The target is a 4Fe-4S ferredoxin-type domain-containing protein from Bacillota.

Target sequence: MHAVRNIRLCTKDCLCLYVCPTGATDTETGQVDASKCIGCGICANACPSGAISMVPEKYPPQQKKDKRTTEHLNKLAASKVKQEAMAAAIGRGTADPVVKQFAAALERSNRLMAEDLYREAGYMLPQSRNTHELLMSMVSDDDKLPEDFPKESVRRLLDLLEVNE

Starting minibinder: AEATEIALDSLRQFDRVADRVLQFLRRALRTKNPRRVRRFVQRLLERVLEIGRRSNSPVVRRYIEFLEEQKLTEP

Here is the predicted structure of the unmutated complex.
């Protein structure tokens, strides 16, 4: 196993730099150096924002799920995404600090739940067929993408990753 | 398959409750009584936690654990 930093979640508290026995967390890219990581998990336990996860060195192939189950999981995940957006809007629209804290907690909780549900539906990794096909369709169809969508980065990712289904 | 269907039903029930909580919160914010809003928020949080703790879903349990870590009910 090795550590991976989610740069979007990272609040730059830098505790991982202090606790890492090999210096694997101190990189110019902001990502953990997998060649130095010994898999101890100390950085993941120390991170106050929860930005560091322990992942296997090689992901097993995804197990197929029933199509009906996948459809239900996708619907539930979409509902949680809508609830995340509603909680975010509530938090922006209030001056009450207690309501802001509650809305922020709901926003993050719905995001985590949506991620778990999409993972169960088979959108775990870019190597899964459904995720690969989604990313390919997004890169191929410019009309739907935001102006700042990182198309070139996604193309490079698709070139580097094999579908493991 | 039976266990998967039971877990999905638990998730759907929790999802409906969570949606109602957010809808109530949004409506409650239209009131200009901040003490009533704060009390309403506390009751909604307690309701979410109560229902979620009974769930058989690992996904719901992680959601509940995160909310409890925020310590919103302690003050």
């Amino acid at each position: 196993m090795h550590a991976v930093r989610n740069i979007r979640l990272c609040t730059k508290d830098c505790l991982c730099l202090y606790v890492c026995p090999t210096g694997a967390t101190d990189t110019e890219t902001g990502q953990v150096d997998a060649s130095k990581c010994i898999g101890c998990g100390i950085c993941a336990n120390a991170c106050p924002s929860g930005a560091i996860s322990m992942v296997p060195e090689k992901y097993p192939p995804q197990q197929k799920k029933d199509k009906r189950t996948t459809e239900h999981l996708n619907k539930l995940a979409a509902s949680k995404v809508k609830q995340e957006a509603m909680a975010a809007a509530i938090g922006r629209g209030t001056a009450d600090p207690v309501v802001k804290q509650f809305a922020a907690a709901l926003e993050r909780s719905n995001r985590l739940m949506a991620e778990d549900l999409y993972r169960e539906a088979g959108y775990m990794l870019p190597q899964s067929r459904n995720t690969h096909e989604l990313l390919m369709s997004m890169v191929s169809d410019d009309d739907k993408l935001p102006e700042d969508f990182p198309k070139e980065s996604v193309r490079r990712l698709l070139d580097l990753l094999e579908v493991n289904e | 398959a039976e266990a998967t269907e039971i877990a999905l039903d638990s998730l759907r029930q929790f999802d409906r409750v969570a949606d109602r909580v957010l809808q109530f919160l949004r409506r409650a914010l239209r009131t200009k009584n901040p003490r009533r809003v704060r009390r309403f928020v506390q009751r909604l949080l307690e309701r979410v936690l109560e229902i979620g703790r009974r769930s058989n879903s690992p996904v719901v349990r992680r959601y509940i654990e995160f909310l409890e870590e925020q310590k919103l009910t302690e003050p």

Every structure and outcome here is a computer prediction, not a laboratory measurement.

The first variant combines Y63F, E69R and Q70V. In the binder's third helix, Tyr63 packs against target Ser109, Asn110 and Met113, and Glu69 has no steady partner; loop residue Gln70 rests on target Ala105. This binder is predicted to bind more avidly than the starting design and becomes the template, the best design so far, on which further substitutions are made. Phe63 keeps tyrosine's neighbors and adds a hydrogen bond to Ser109 involving the backbone, Val70 meets target Gln101, and Arg69 stays free. Binder Val21 and Leu44 also reach target Phe102. Better nonpolar packing may explain the gain, but no single substitution can take the credit.

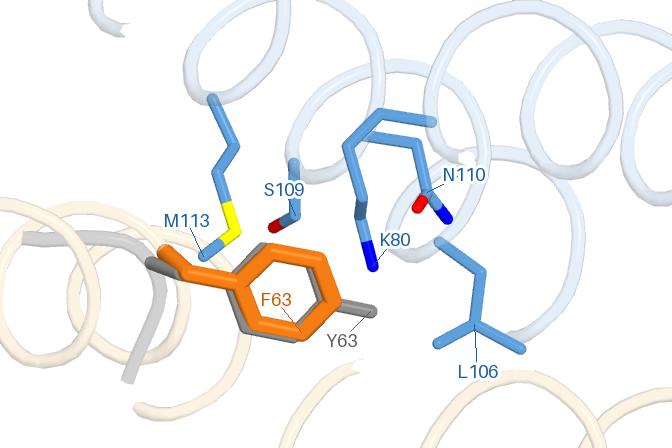
Y63F beside target Ser109, Asn110 and Met113, with the old side chain gray, the new one orange and target residues blue. In every panel, a dashed line is a polar contact in that particular model; the text counts only contacts that most of the models share.

L45M alters a second-helix leucine that packs against target Phe102. The predicted affinity moves downward. No reliable bound arrangement emerges, perhaps because flexible methionine supports the aromatic ring less well than branched leucine.

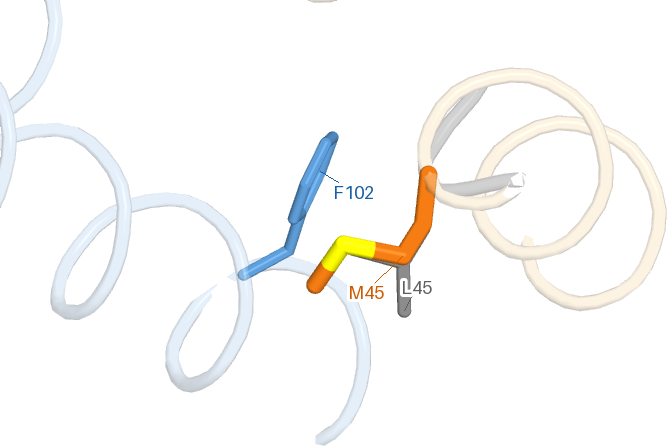
L45M beside target Phe102.

Next come R12E, D19G and L44A. In the first helix, Arg12 hydrogen-bonds to target His72 and Asp19 grazes target Gln83 and Met86; in the second, Leu44 contacts target Phe102. Modelled recognition is poorer than in the template. Glu12 lies against Leu76 without the hydrogen bond, Gly19 skims Gln83, and Ala44 still reaches Phe102. The lost bond, a smaller side chain and glycine's tendency to loosen helices could all contribute.

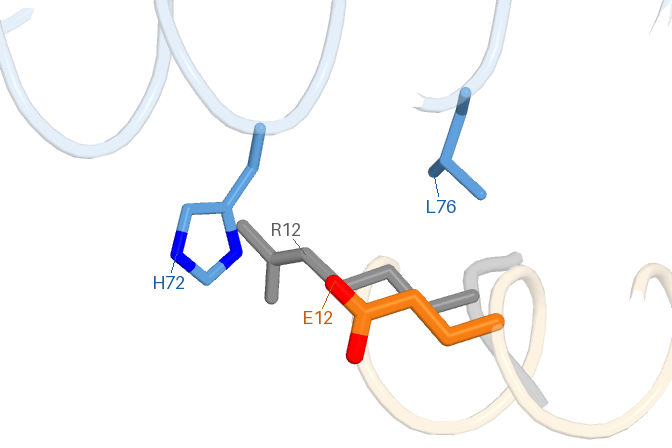
R12E near target His72 and Leu76, with the old binder laid onto the new pose.

L11Q, L25M and L29I replace first-helix leucines: Leu11 touches target Leu76, Leu25 touches Ile90, Val99 and Phe102, and Leu29 touches Ile90 and Thr94. This variant is expected to bind less avidly than the template. Gln11 keeps its partner, Met25 trades Val99 for Ala103 and Leu106, and Ile29 adds Gly93. However, binder Phe14, Val41 and Leu44 each lose a nonpolar contact, suggesting that the local gains disturb the wider fit.

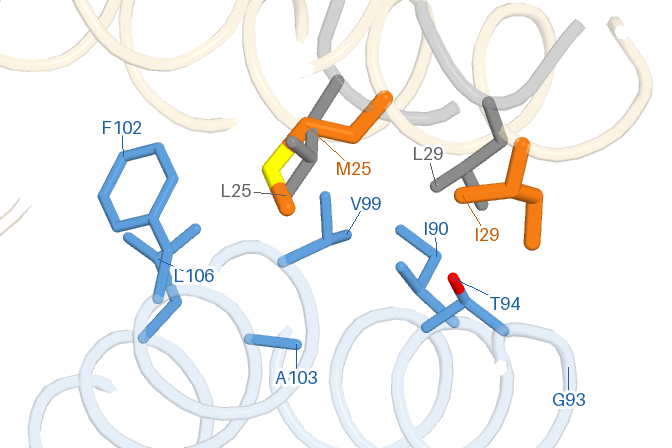
L25M and L29I near target Ile90, Val99, Phe102 and Leu106.

E5F, L11V and F14Y also fall in the first helix, where Glu5 brushes target Arg68, Leu11 meets Leu76 and Phe14 meets Met113. Computed affinity drops sharply, and the model cannot place the binder with confidence. A hydroxyl added beside nonpolar Met113 may be costly, though the three effects cannot be separated.

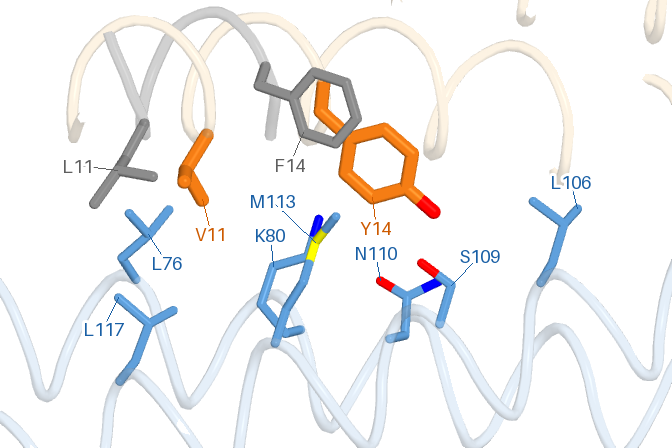
L11V and F14Y near target Leu76, Met113 and Leu117.

V70A trims the loop valine that leans on target Gln101. Predicted recognition is far poorer than in the template, with no dependable binding geometry. Alanine may be too small to brace this loop against the target.

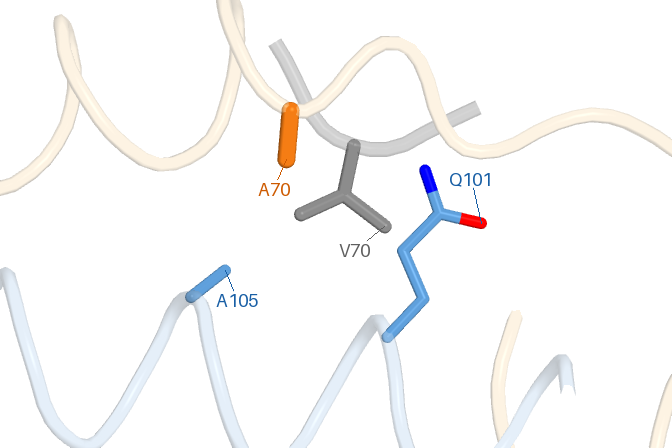
V70A near target Gln101 and Ala105.

L44A and L45F change neighboring second-helix leucines, both touching target Phe102. The variant is predicted to bind less avidly than the template, and its placement is uncertain. Shrinking one while enlarging the other probably spoils the fit around the ring. As with methionine at 45, nonpolar character alone seems insufficient.

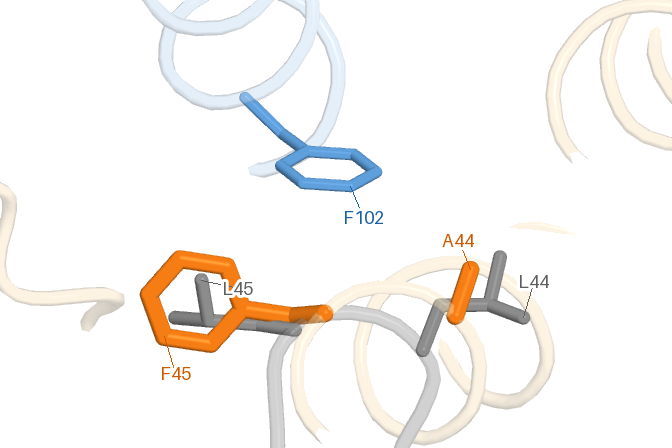
L44A and L45F beside target Phe102.

V59S replaces a third-helix valine that contacts target Met113 and Asp116. The predicted affinity rises, and this variant becomes the template. Ser59 touches only Met113, while farther away binder Leu72 meets target Val98 and binder Thr73 hydrogen-bonds to Gln101. A small polar side chain may suit the edge beside charged Asp116 and let the binder's tail settle.

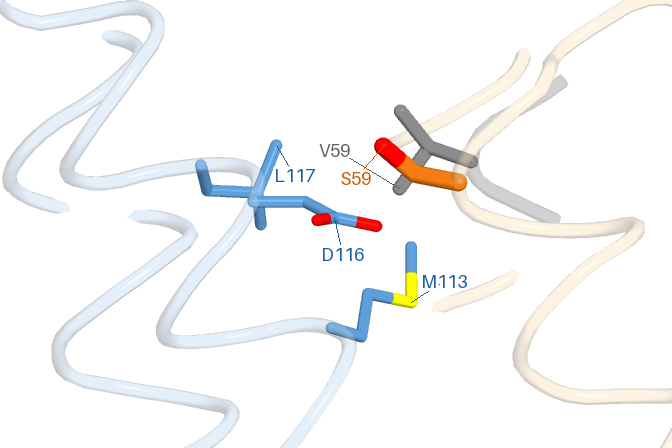
V59S near target Met113, Asp116 and Leu117.

R12E is now tried alone, on a template whose Arg12 only brushes target His72 and Leu76. Modelled recognition is much poorer, and no convincing complex forms. Such light contacts do not explain so large a loss; the charge reversal might matter.

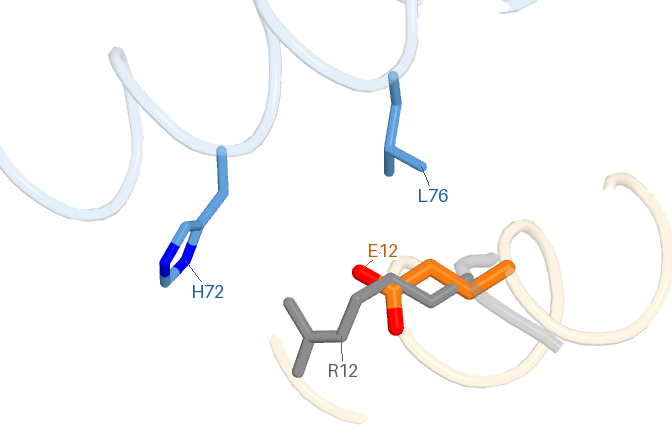
R12E near target His72 and Leu76.

F66D and T73L replace a third-helix ring lying on target Arg108 and Leu112, and the tail threonine that hydrogen-bonds to target Gln101. This binder is expected to bind far less avidly than the template, and it finds no trustworthy position. Aspartate offers little packing surface and leucine cannot make side-chain hydrogen bonds, so either could be responsible.

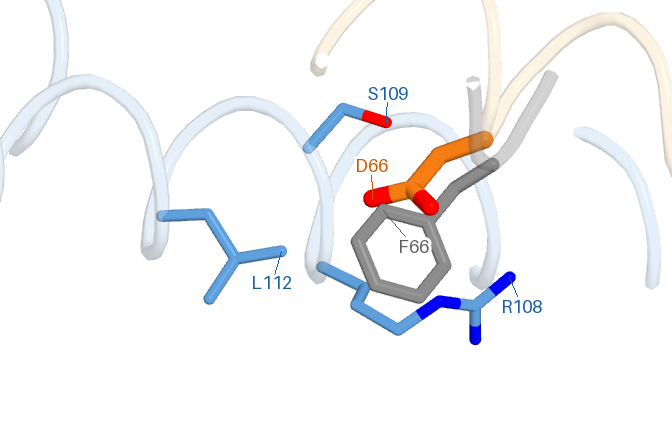
F66D near target Arg108, Ser109 and Leu112.

L11T and L29K put polar residues in the first helix, where Leu11 contacts target Leu76 and Leu29 contacts Ile90 and Thr94. Predicted affinity moves upward, and both substitutions enter the template. Thr11 still packs against Leu76, joined by binder Arg12, while Lys29 has no steady partner. Several contacts disappear, including the salt bridge from binder Glu5 to target Arg68, so the contacts do not readily explain the gain.

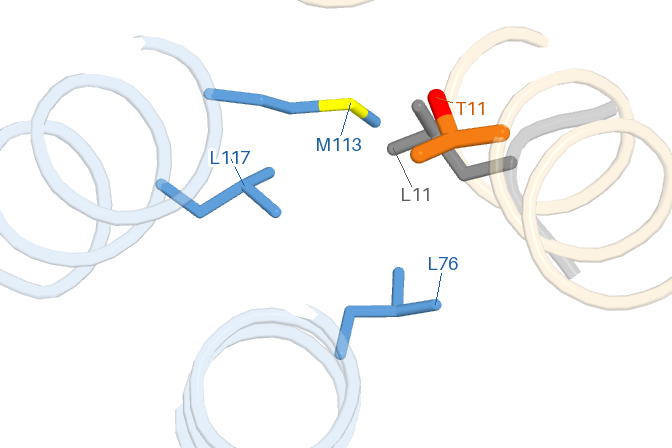
L11T near target Leu76, Met113 and Leu117.

L22G and L25R alter the middle of that helix. Leu22 sits against target Gln83, Met86, Ala87 and Leu106, and Leu25 against Ile90, Val99, Phe102 and Ala103. Computed recognition is far poorer than in the template, with no credible docking. Glycine likely leaves a cavity, while arginine brings charge into a largely nonpolar patch.

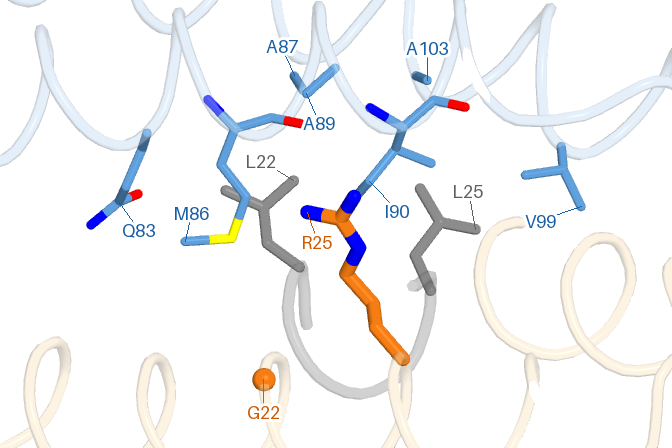
L22G and L25R near target Gln83, Ala87, Ile90 and Val99, with the variant laid onto the earlier design's pose.

K32N changes a binder loop lysine with no lasting target contact. The variant is predicted to bind far less avidly than the template. Asn32 likewise has no partner, and binder Ser59 regains target Met113. The contacts leave this loss unexplained.

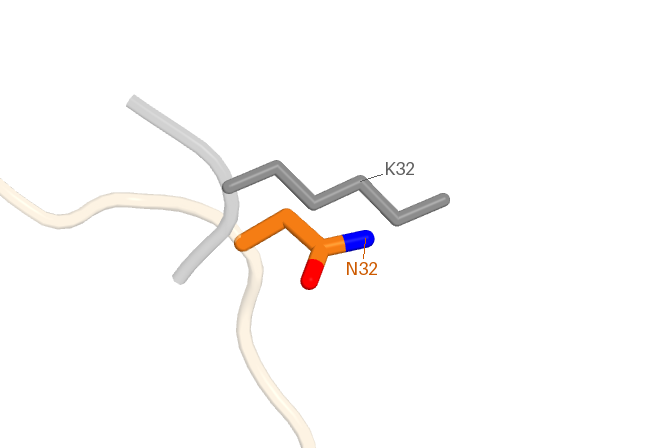
K32N, with no target residue close enough to be drawn.

S57H and F66R replace a loop serine without a steady partner and the phenylalanine now resting on target Ala105 and Arg108. Modelled affinity falls steeply. His57 hydrogen-bonds to target Glu120, but Arg66 approaches the like-charged Arg108, the binder shifts, and its Phe63 and Thr73 lose hydrogen bonds involving the backbone. The displacement may cost more than the new bond supplies.

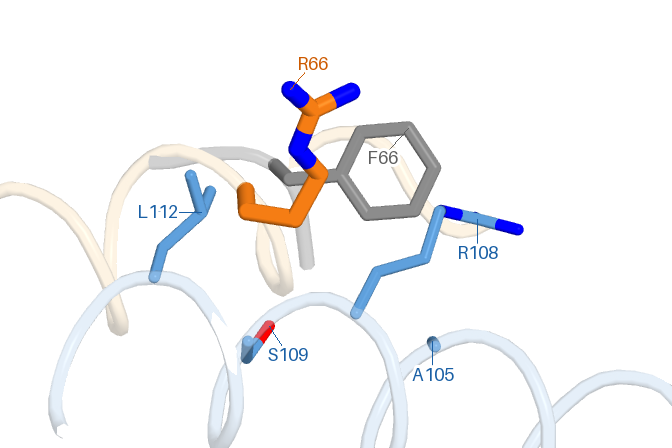
F66R near target Ala105, Arg108, Ser109 and Leu112.

R12E returns with V41L. Arg12 now lies on target Leu76, and second-helix Val41 on target Val98 and Phe102. Predicted recognition is poorer than in the template. Glu12 keeps Leu76 and hydrogen-bonds to His72, and Leu41 adds Val99, yet binder Phe14 loses Met113 and Asp15 loses Leu76. Every variant carrying Glu12 has lost ground, which casts suspicion on it despite the new bond.

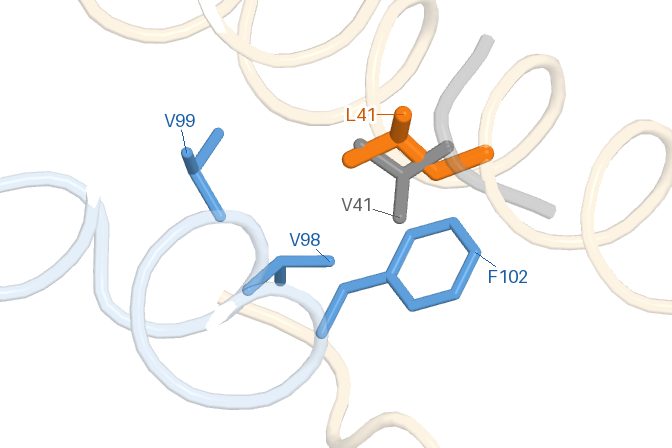
V41L near target Val98, Val99 and Phe102.

A18V is paired with F66R. First-helix Ala18 grazes target Lys80 and Gln83, while Phe66 contacts Ala105 and Arg108. This binder is expected to bind about as avidly as the template, which stays unchanged. Val18 packs against Gln83, and Arg66 lies along Arg108 and Leu112 despite the like charges. Packing may offset repulsion, and Arg66 alone seems insufficient to explain the steep loss seen with S57H.

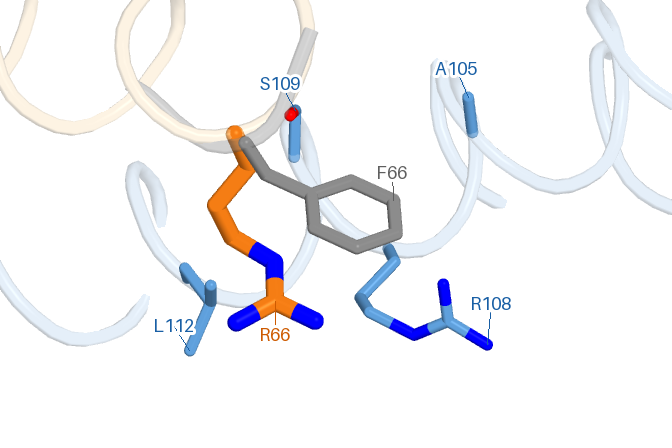
F66R beside target Ala105, Arg108, Ser109 and Leu112.

The best design carries L11T, L29K, V59S, Y63F, E69R and Q70V. It is predicted to bind far better than the starting design, with a confidently modelled interface.

Final sequence: AEATEIALDSTRQFDRVADRVLQFLRRAKRTKNPRRVRRFVQRLLERVLEIGRRSNSPSVRRFIEFLERVKLTEP

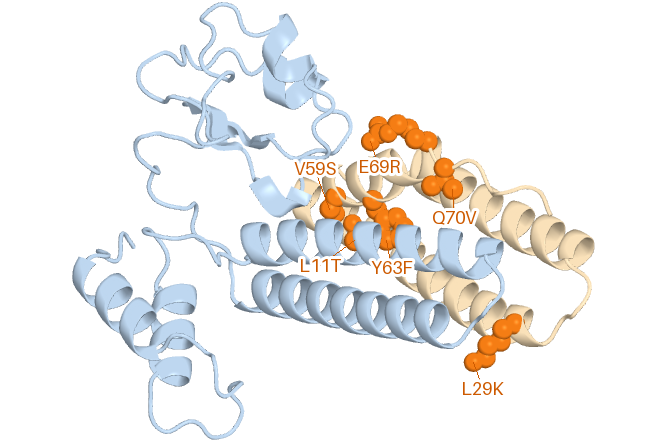
The final complex, with the target pale blue, the binder pale orange and side chains that differ from the start as orange spheres.

For this target, the predictions favor a closely fitted nonpolar center. Binder Leu22 and Leu25 cover the patch around target Ala87, Ile90 and Leu106, while Val21, Val41 and Leu45 gather around target Phe102. The binder's aromatic Phe14 and Phe63 meet target Met113. Polar anchors complete the interface: binder Asp15 bonds to target Ser79, Lys80 and Gln83, Arg62 pairs with target Asp116, and Thr73 bonds to target Gln101.

At the binder's edges, the predictions favor serine at 59 and valine over alanine at 70, and they accept threonine at 11 together with lysine at 29. They argue against Glu12, Asn32, replacing Leu45, and putting glycine and charge into the nonpolar center. Extra contacts at one position do not guarantee better predicted binding, so each substitution is best judged across the whole interface.